# Fitting a nanobody to an arylsulfatase surface

How does a binder grip a surface that is partly greasy and partly charged? This site on an arylsulfatase from the Terrabacteria group mixes small hydrophobic side chains with acidic and basic ones, spread over helices and loops. A nanobody has to cover the nonpolar parts without burying a charge that has no partner.

Target sequence: MSTIGFLHTAEVHVATFRALVASLAPGWTDRHVVDPSLLADARAGVPVAQRVRARLGELAGVDVVVCTCSTIGPDAERAGALRGDRPMARAAVSVGGRIAVAYAVESTLEPTTGLLRDEDPSADLVLVPCLEAWECFEAGDLERYHSAIAERLREVDAEVIVLAQPSMAPAAELLPGRLVLSSPRAAVLAATKSG

Starting nanobody (VHH): QVQLQESGGGLVQAGGSLRLSCTASGRIFIIIYMGWFRQAPGKDREFVAAISRNGKYTDNAGSVKGRFTISRDNAKNTVYLQMNSLKPEDTAVYYCAATTTAALLLPGEVNYWGQGTQVTVSS

The structures and outcomes here all come from models, and none has been checked by experiment. Numbering runs sequentially along each chain rather than following an antibody scheme. Target residues are always identified as such, and all others are the binder's. Each round mutates the best design so far, called the parent.

## The central helix and the flanking charges

Is the I30V+S52R+E109S variant worth pursuing for binding?

Result: No, it is predicted to bind far worse, and the model cannot place it reliably. In the parent, Ile30 in CDR1 grazes target Leu179, Ser52 in CDR2 sits against target Ser94, and Glu109 in CDR3 forms a salt bridge with target Arg185. Arginine may be too large for position 52, and serine cannot replace the salt bridge, but these effects cannot be separated. The starting design remains the parent.

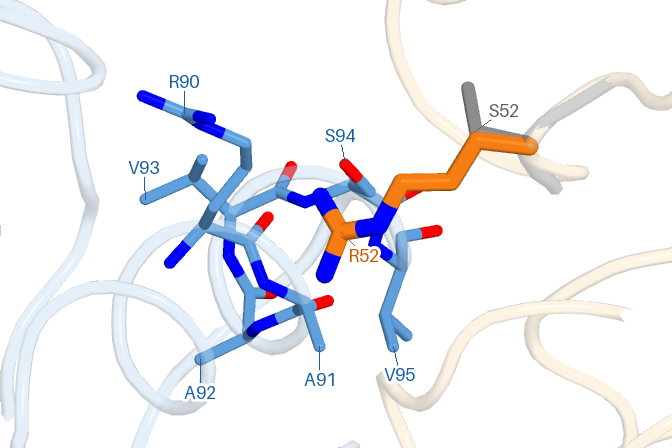
S52R near target Ala91, Ser94 and Val95, overlaid on the parent's pose, with the old side chain gray, the new one orange and target residues blue. Dashes in these pictures mark polar contacts in a single prediction; some don't hold up in repeat predictions, and the text doesn't count them.

Would the Y33R variant be a stronger or a weaker candidate for binding the target?

Result: Much weaker, the prediction suggests. Tyr33 in CDR1 rests on target Ala91, and swapping it for arginine is enough to leave no dependable pose. A flexible, positive side chain is probably a poor substitute for a ring beside this small nonpolar residue. The parent keeps Tyr33.

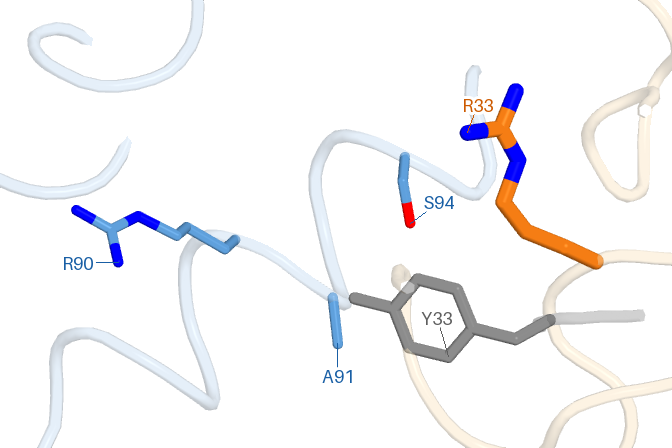
Y33R beside target Arg90, Ala91 and Ser94.

Does the R27S+Y33W+R53E variant lose affinity for the target?

Result: Yes, much of the predicted affinity is lost, and the variant is dropped. Arg27 in CDR1 hydrogen-bonds to the backbone of target Pro176, while Arg53 in CDR2 lies on target Val95 and pairs with target Glu159. Glutamate at 53 would face a like charge, and tryptophan may crowd position 33. With no credible complex to inspect, neither explanation is established.

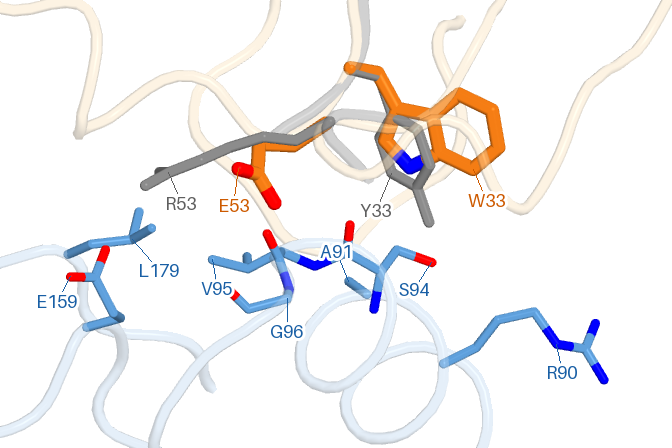
R53E and Y33W, overlaid on the parent's pose, with target Ala91, Val95 and Glu159.

Does I32V+R53Y+E109R damage the interface between this binder and the target?

Result: Yes, binding is expected to suffer badly, so the parent stands. Ile32 in CDR1 fills a hydrophobic patch formed by target Ala91, Val95, Leu179 and Leu181, and valine offers one carbon less to cover it. The other mutations remove both salt bridges and would put a positive charge opposite target Arg185. Any of these could explain why no clear pose emerges.

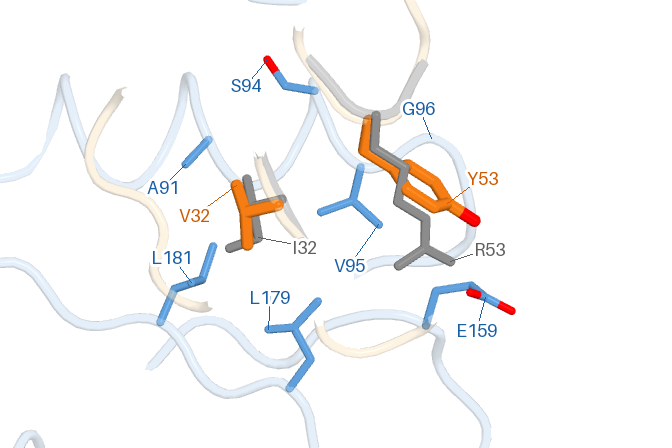
I32V and R53Y, overlaid on the parent's pose, among target Val95, Glu159, Leu179 and Leu181.

Is Y33N worth pursuing for binding?

Result: No, its modelled binding is far worse, and its placement is uncertain. Asparagine is neutral, so added charge cannot be the whole problem at position 33. Both single substitutions remove the ring that lies against target Ala91, which suggests that tyrosine's shape matters, either for the contact or for supporting the binder's loops. Tyr33 stays.

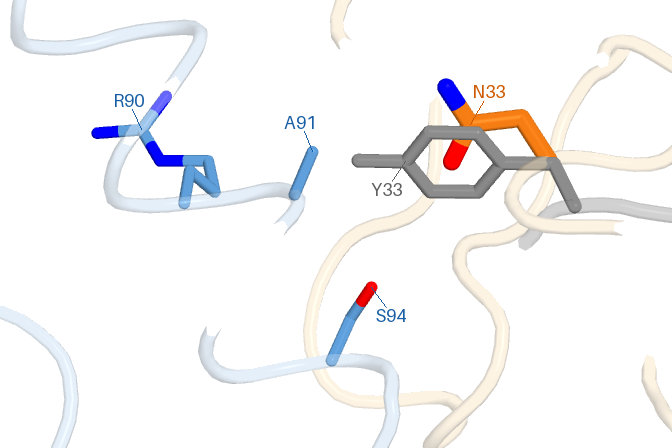
Y33N beside target Arg90, Ala91 and Ser94.

Would I32D+R53Y+A102F make a stronger or a weaker candidate?

Result: Far weaker, according to the model, which finds no convincing complex. Aspartate would bring a charge into the hydrophobic patch under Ile32, and tyrosine gives up the salt bridge to target Glu159. Ala102 in CDR3 only brushes its neighbors, including target Met88, Ala91 and Ala186. Whether phenylalanine fits there is obscured by the other mutations, and none is kept.

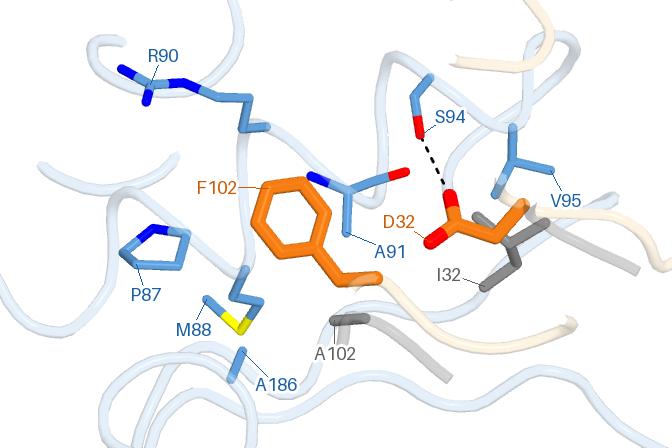
A102F and I32D near target Met88, Ala91, Val95 and Ala186.

## The rim and the exposed backbone

Does the I30M+Y57F+L106I variant lose affinity for the target?

Result: No, it gains a great deal of predicted affinity and becomes the parent. Met30 settles against target Leu179, which isoleucine only grazed, plausibly because its longer, flexible chain reaches farther. Position 57 in CDR2 has no consistent target contact before or after, and Ile106 in CDR3 leans on target Lys193 as leucine did. Met30 makes the visible difference, but the gain belongs to the three mutations together.

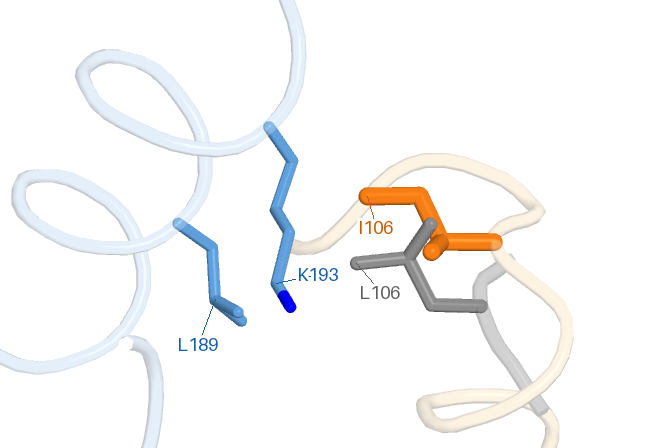
L106I with target Leu189 and Lys193.

Does M30S+N54S+T100S damage the interface?

Result: No, predicted binding holds about level, and the parent is retained. Ser30 only skims target Leu179, as position 100 in CDR3 does with either side chain. Ser54 in CDR2 loses asparagine's hydrogen bond to the backbone of target Val93, but keeps the main-chain bond to target Ser94 and adds another to that residue's backbone.

Elsewhere, Ile32 leaves target Leu181, and Tyr33 trades its contact with target Ala91 for a hydrogen bond to target Ser94. Lys56 pairs with target Asp120, and Phe57 meets target Arg90. These gains may offset the losses, so Met30 is not indispensable in this combination.

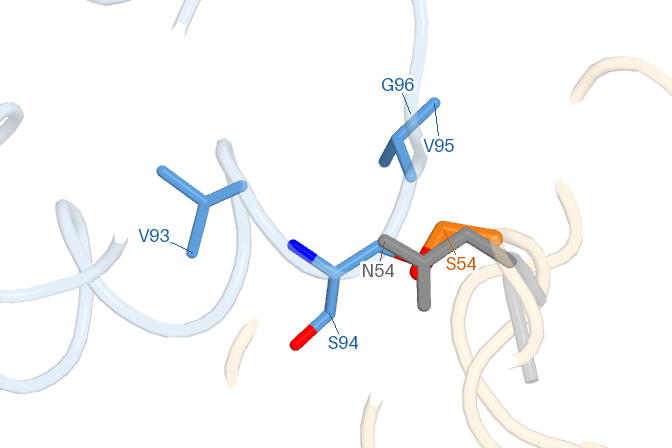
N54S along target Val93, Ser94, Val95 and Gly96.

Is the R27Y+Y33H+N54Q variant worth pursuing for binding?

Result: No, it is computed to bind far worse and is set aside, with no trustworthy pose. Tyrosine removes the arginine that bonds to the backbone of target Pro176, and histidine shrinks the ring lying against target Ala91 and Ser94. Glutamine keeps the amide of Asn54 but may overshoot the backbone of target Val93. Given the earlier single mutations, position 33 is a reasonable suspect, though it is not isolated here.

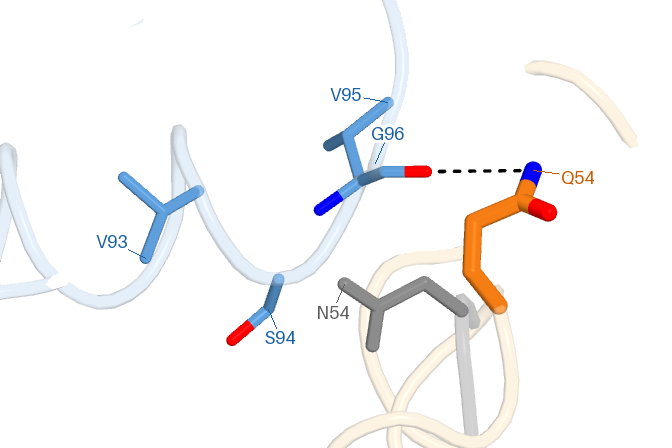
N54Q along target Val93, Ser94, Val95 and Gly96.

## The hydrophobic floor

Would F29L+I32L+A102V make a stronger or a weaker candidate?

Result: Much weaker in the prediction, so the parent is unchanged. Leu29 in CDR1 gives up phenylalanine's faint contacts with target Gly177 and Leu179. Leu32 holds target Leu179 but loses target Ala91, Val95 and Leu181, and Tyr33 also slips off target Ala91. New contacts, from Val102 to target Ala91 and Ala186 and from Phe57 to target Arg90, do not make up for this. Leucine and isoleucine are the same size, so the branching at position 32 may be what fits the patch.

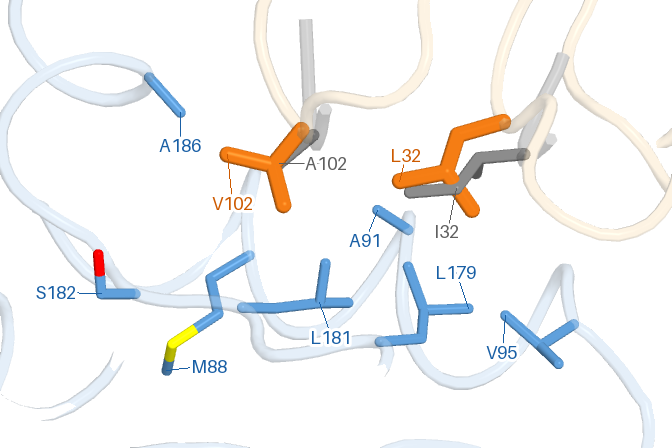
I32L and A102V among target Ala91, Val95, Leu179, Leu181 and Ala186.

Does the A102L variant lose affinity for the target?

Result: No, its predicted affinity rises, and it becomes the parent. Where alanine made only glancing contacts, Leu102 lies against target Ala186 and Leu189, apparently filling spare nonpolar space. This single mutation also has effects across the interface: Asn54 gains contact with target Val95 and Gly96, and Lys56 forms a salt bridge with target Asp120. Tyr33 loses target Ala91, so that contact alone is unlikely to explain the value of the tyrosine.

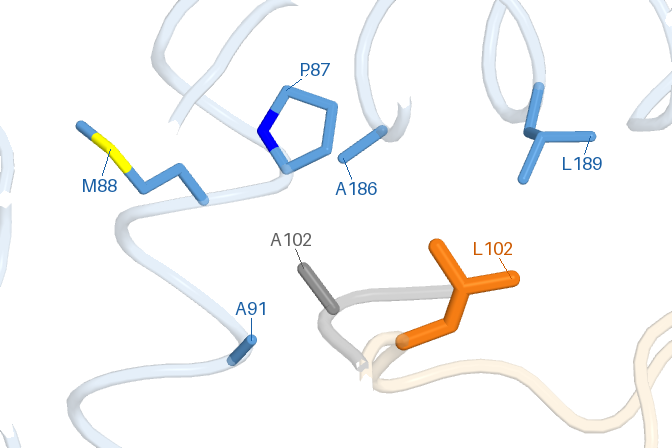
A102L with target Met88, Ala91, Ala186 and Leu189.

## CDR2 and its neighbors

Does N54M+K56N+F57A damage the interface?

Result: Yes, modelled binding suffers heavily, and no reliable pose remains. Methionine cannot supply the side-chain hydrogen bonds of Asn54. Lys56 reaches target Asp120 and Ser122, which calls for a length and charge that asparagine lacks. Phe57 now covers target Arg90, Val93 and Ser94, an area too large for alanine. The individual costs are unknown, and the parent keeps all three residues.

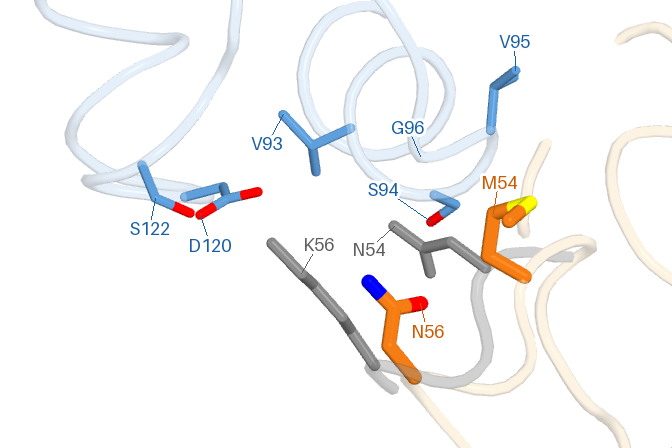
N54M and K56N near target Val93, Ser94, Asp120 and Ser122.

Is the M30L+R53G+T99A variant worth pursuing for binding?

Result: No, it is expected to bind far worse and is not kept. Leu30 lets go of target Leu179, and position 99 in CDR3 makes no lasting contact either way. Gly53 loses the salt bridge to target Glu159, the contact with target Val95 and the main-chain bond to target Ser94. Its neighbors loosen too, with Asn54 leaving target Val95 and Gly96, and Phe57 leaving target Ser94. The pattern suggests that Arg53 helps seat the whole loop.

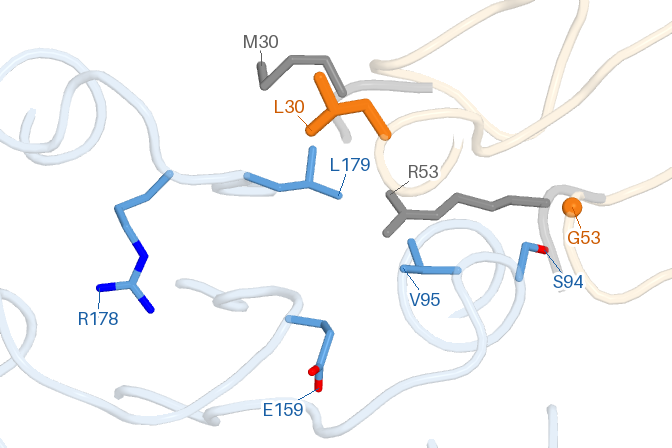
R53G and M30L with target Ser94, Val95, Glu159 and Leu179.

Would R53N+F57R+L102R make a stronger or a weaker candidate?

Result: Far weaker, the model indicates, and it cannot settle on a placement. Asn53 has no charge to pair with target Glu159. Arg57 would approach the like-charged target Arg90, while Arg102 would bring a charge onto target Ala186 and Leu189. Each is a plausible mismatch, and the parent stays as it is.

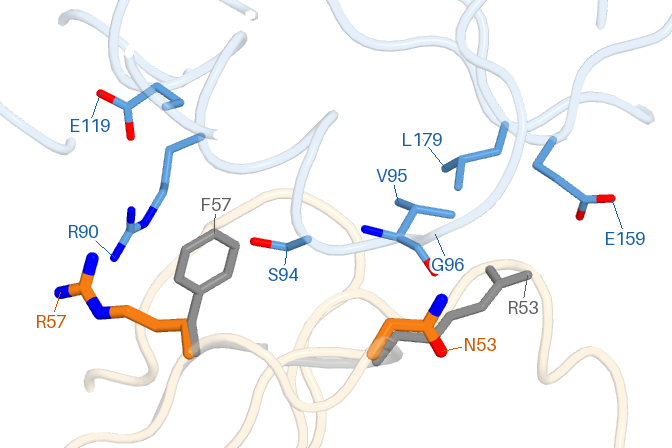
R53N and F57R, overlaid on the parent's pose, near target Arg90, Val95 and Glu159.

## CDR3 along the outer helix

Does the F29N+L104F+I106L variant lose affinity for the target?

Result: No, it gains predicted affinity, and all three mutations are kept. Leu104 had no stable contact, whereas Phe104 lays its ring on target Leu189 and Ala190. Leu106, the starting residue restored, holds target Lys193 and also reaches target Leu189. Asn29 gives up target Gly177 and merely grazes target Leu179, while Met30 gains target Arg178. Broader nonpolar coverage by CDR3 is a likely explanation, although no mutation is tested alone.

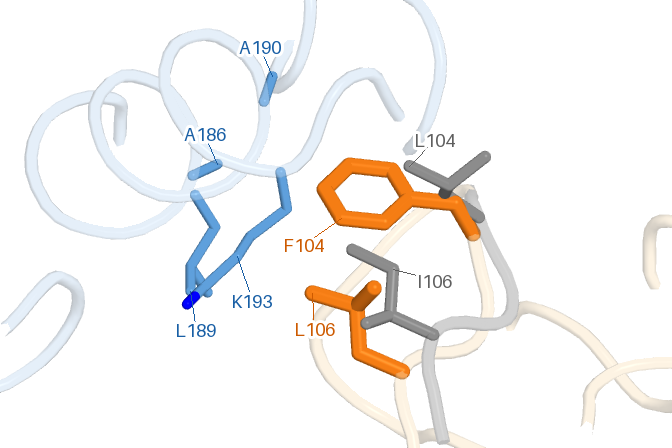
I106L and L104F against target Ala186, Leu189, Ala190 and Lys193.

## What this target wants from a binder

The best design carries F29N+I30M+Y57F+A102L+L104F. It is predicted to bind far better than the starting nanobody, and its interface is modelled with confidence.

Final sequence: QVQLQESGGGLVQAGGSLRLSCTASGRINMIIYMGWFRQAPGKDREFVAAISRNGKFTDNAGSVKGRFTISRDNAKNTVYLQMNSLKPEDTAVYYCAATTTLAFLLPGEVNYWGQGTQVTVSS

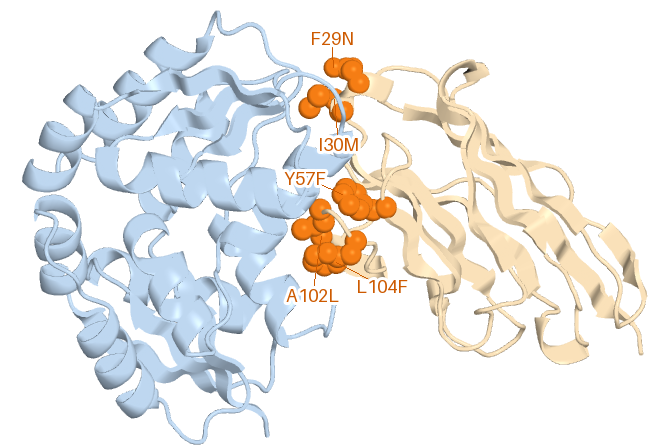
The whole final complex, with the target pale blue, the binder pale orange and side chains that differ from the start as orange spheres.

The predictions favor a hydrophobic center with closely fitted side chains. Ile32 covers target Ala91, Val95 and Leu179, with Tyr33 beside it on target Ser94 and Met30 at the rim. In CDR3, they favor larger nonpolar residues, with Leu102, Phe104 and Leu106 gathered around target Leu189. Leu102 has the most direct support, since it improves predicted binding on its own.

Around that center, the favored design matches charges: Arg53 with target Glu159, Lys56 with target Asp120, and Glu109 with target Arg185. Position 54 suits a short polar side chain, asparagine or perhaps serine, that can bond to the target's backbone. Nearby, Ser52 stays small and Phe57 provides a ring over target Arg90, Val93 and Ser94.

The predictions argue most directly against replacing Tyr33 with arginine or asparagine. They also discourage altering Ile32 or Arg53, breaking the salt bridges, and placing charges on the nonpolar patches, though that evidence comes from combined mutations.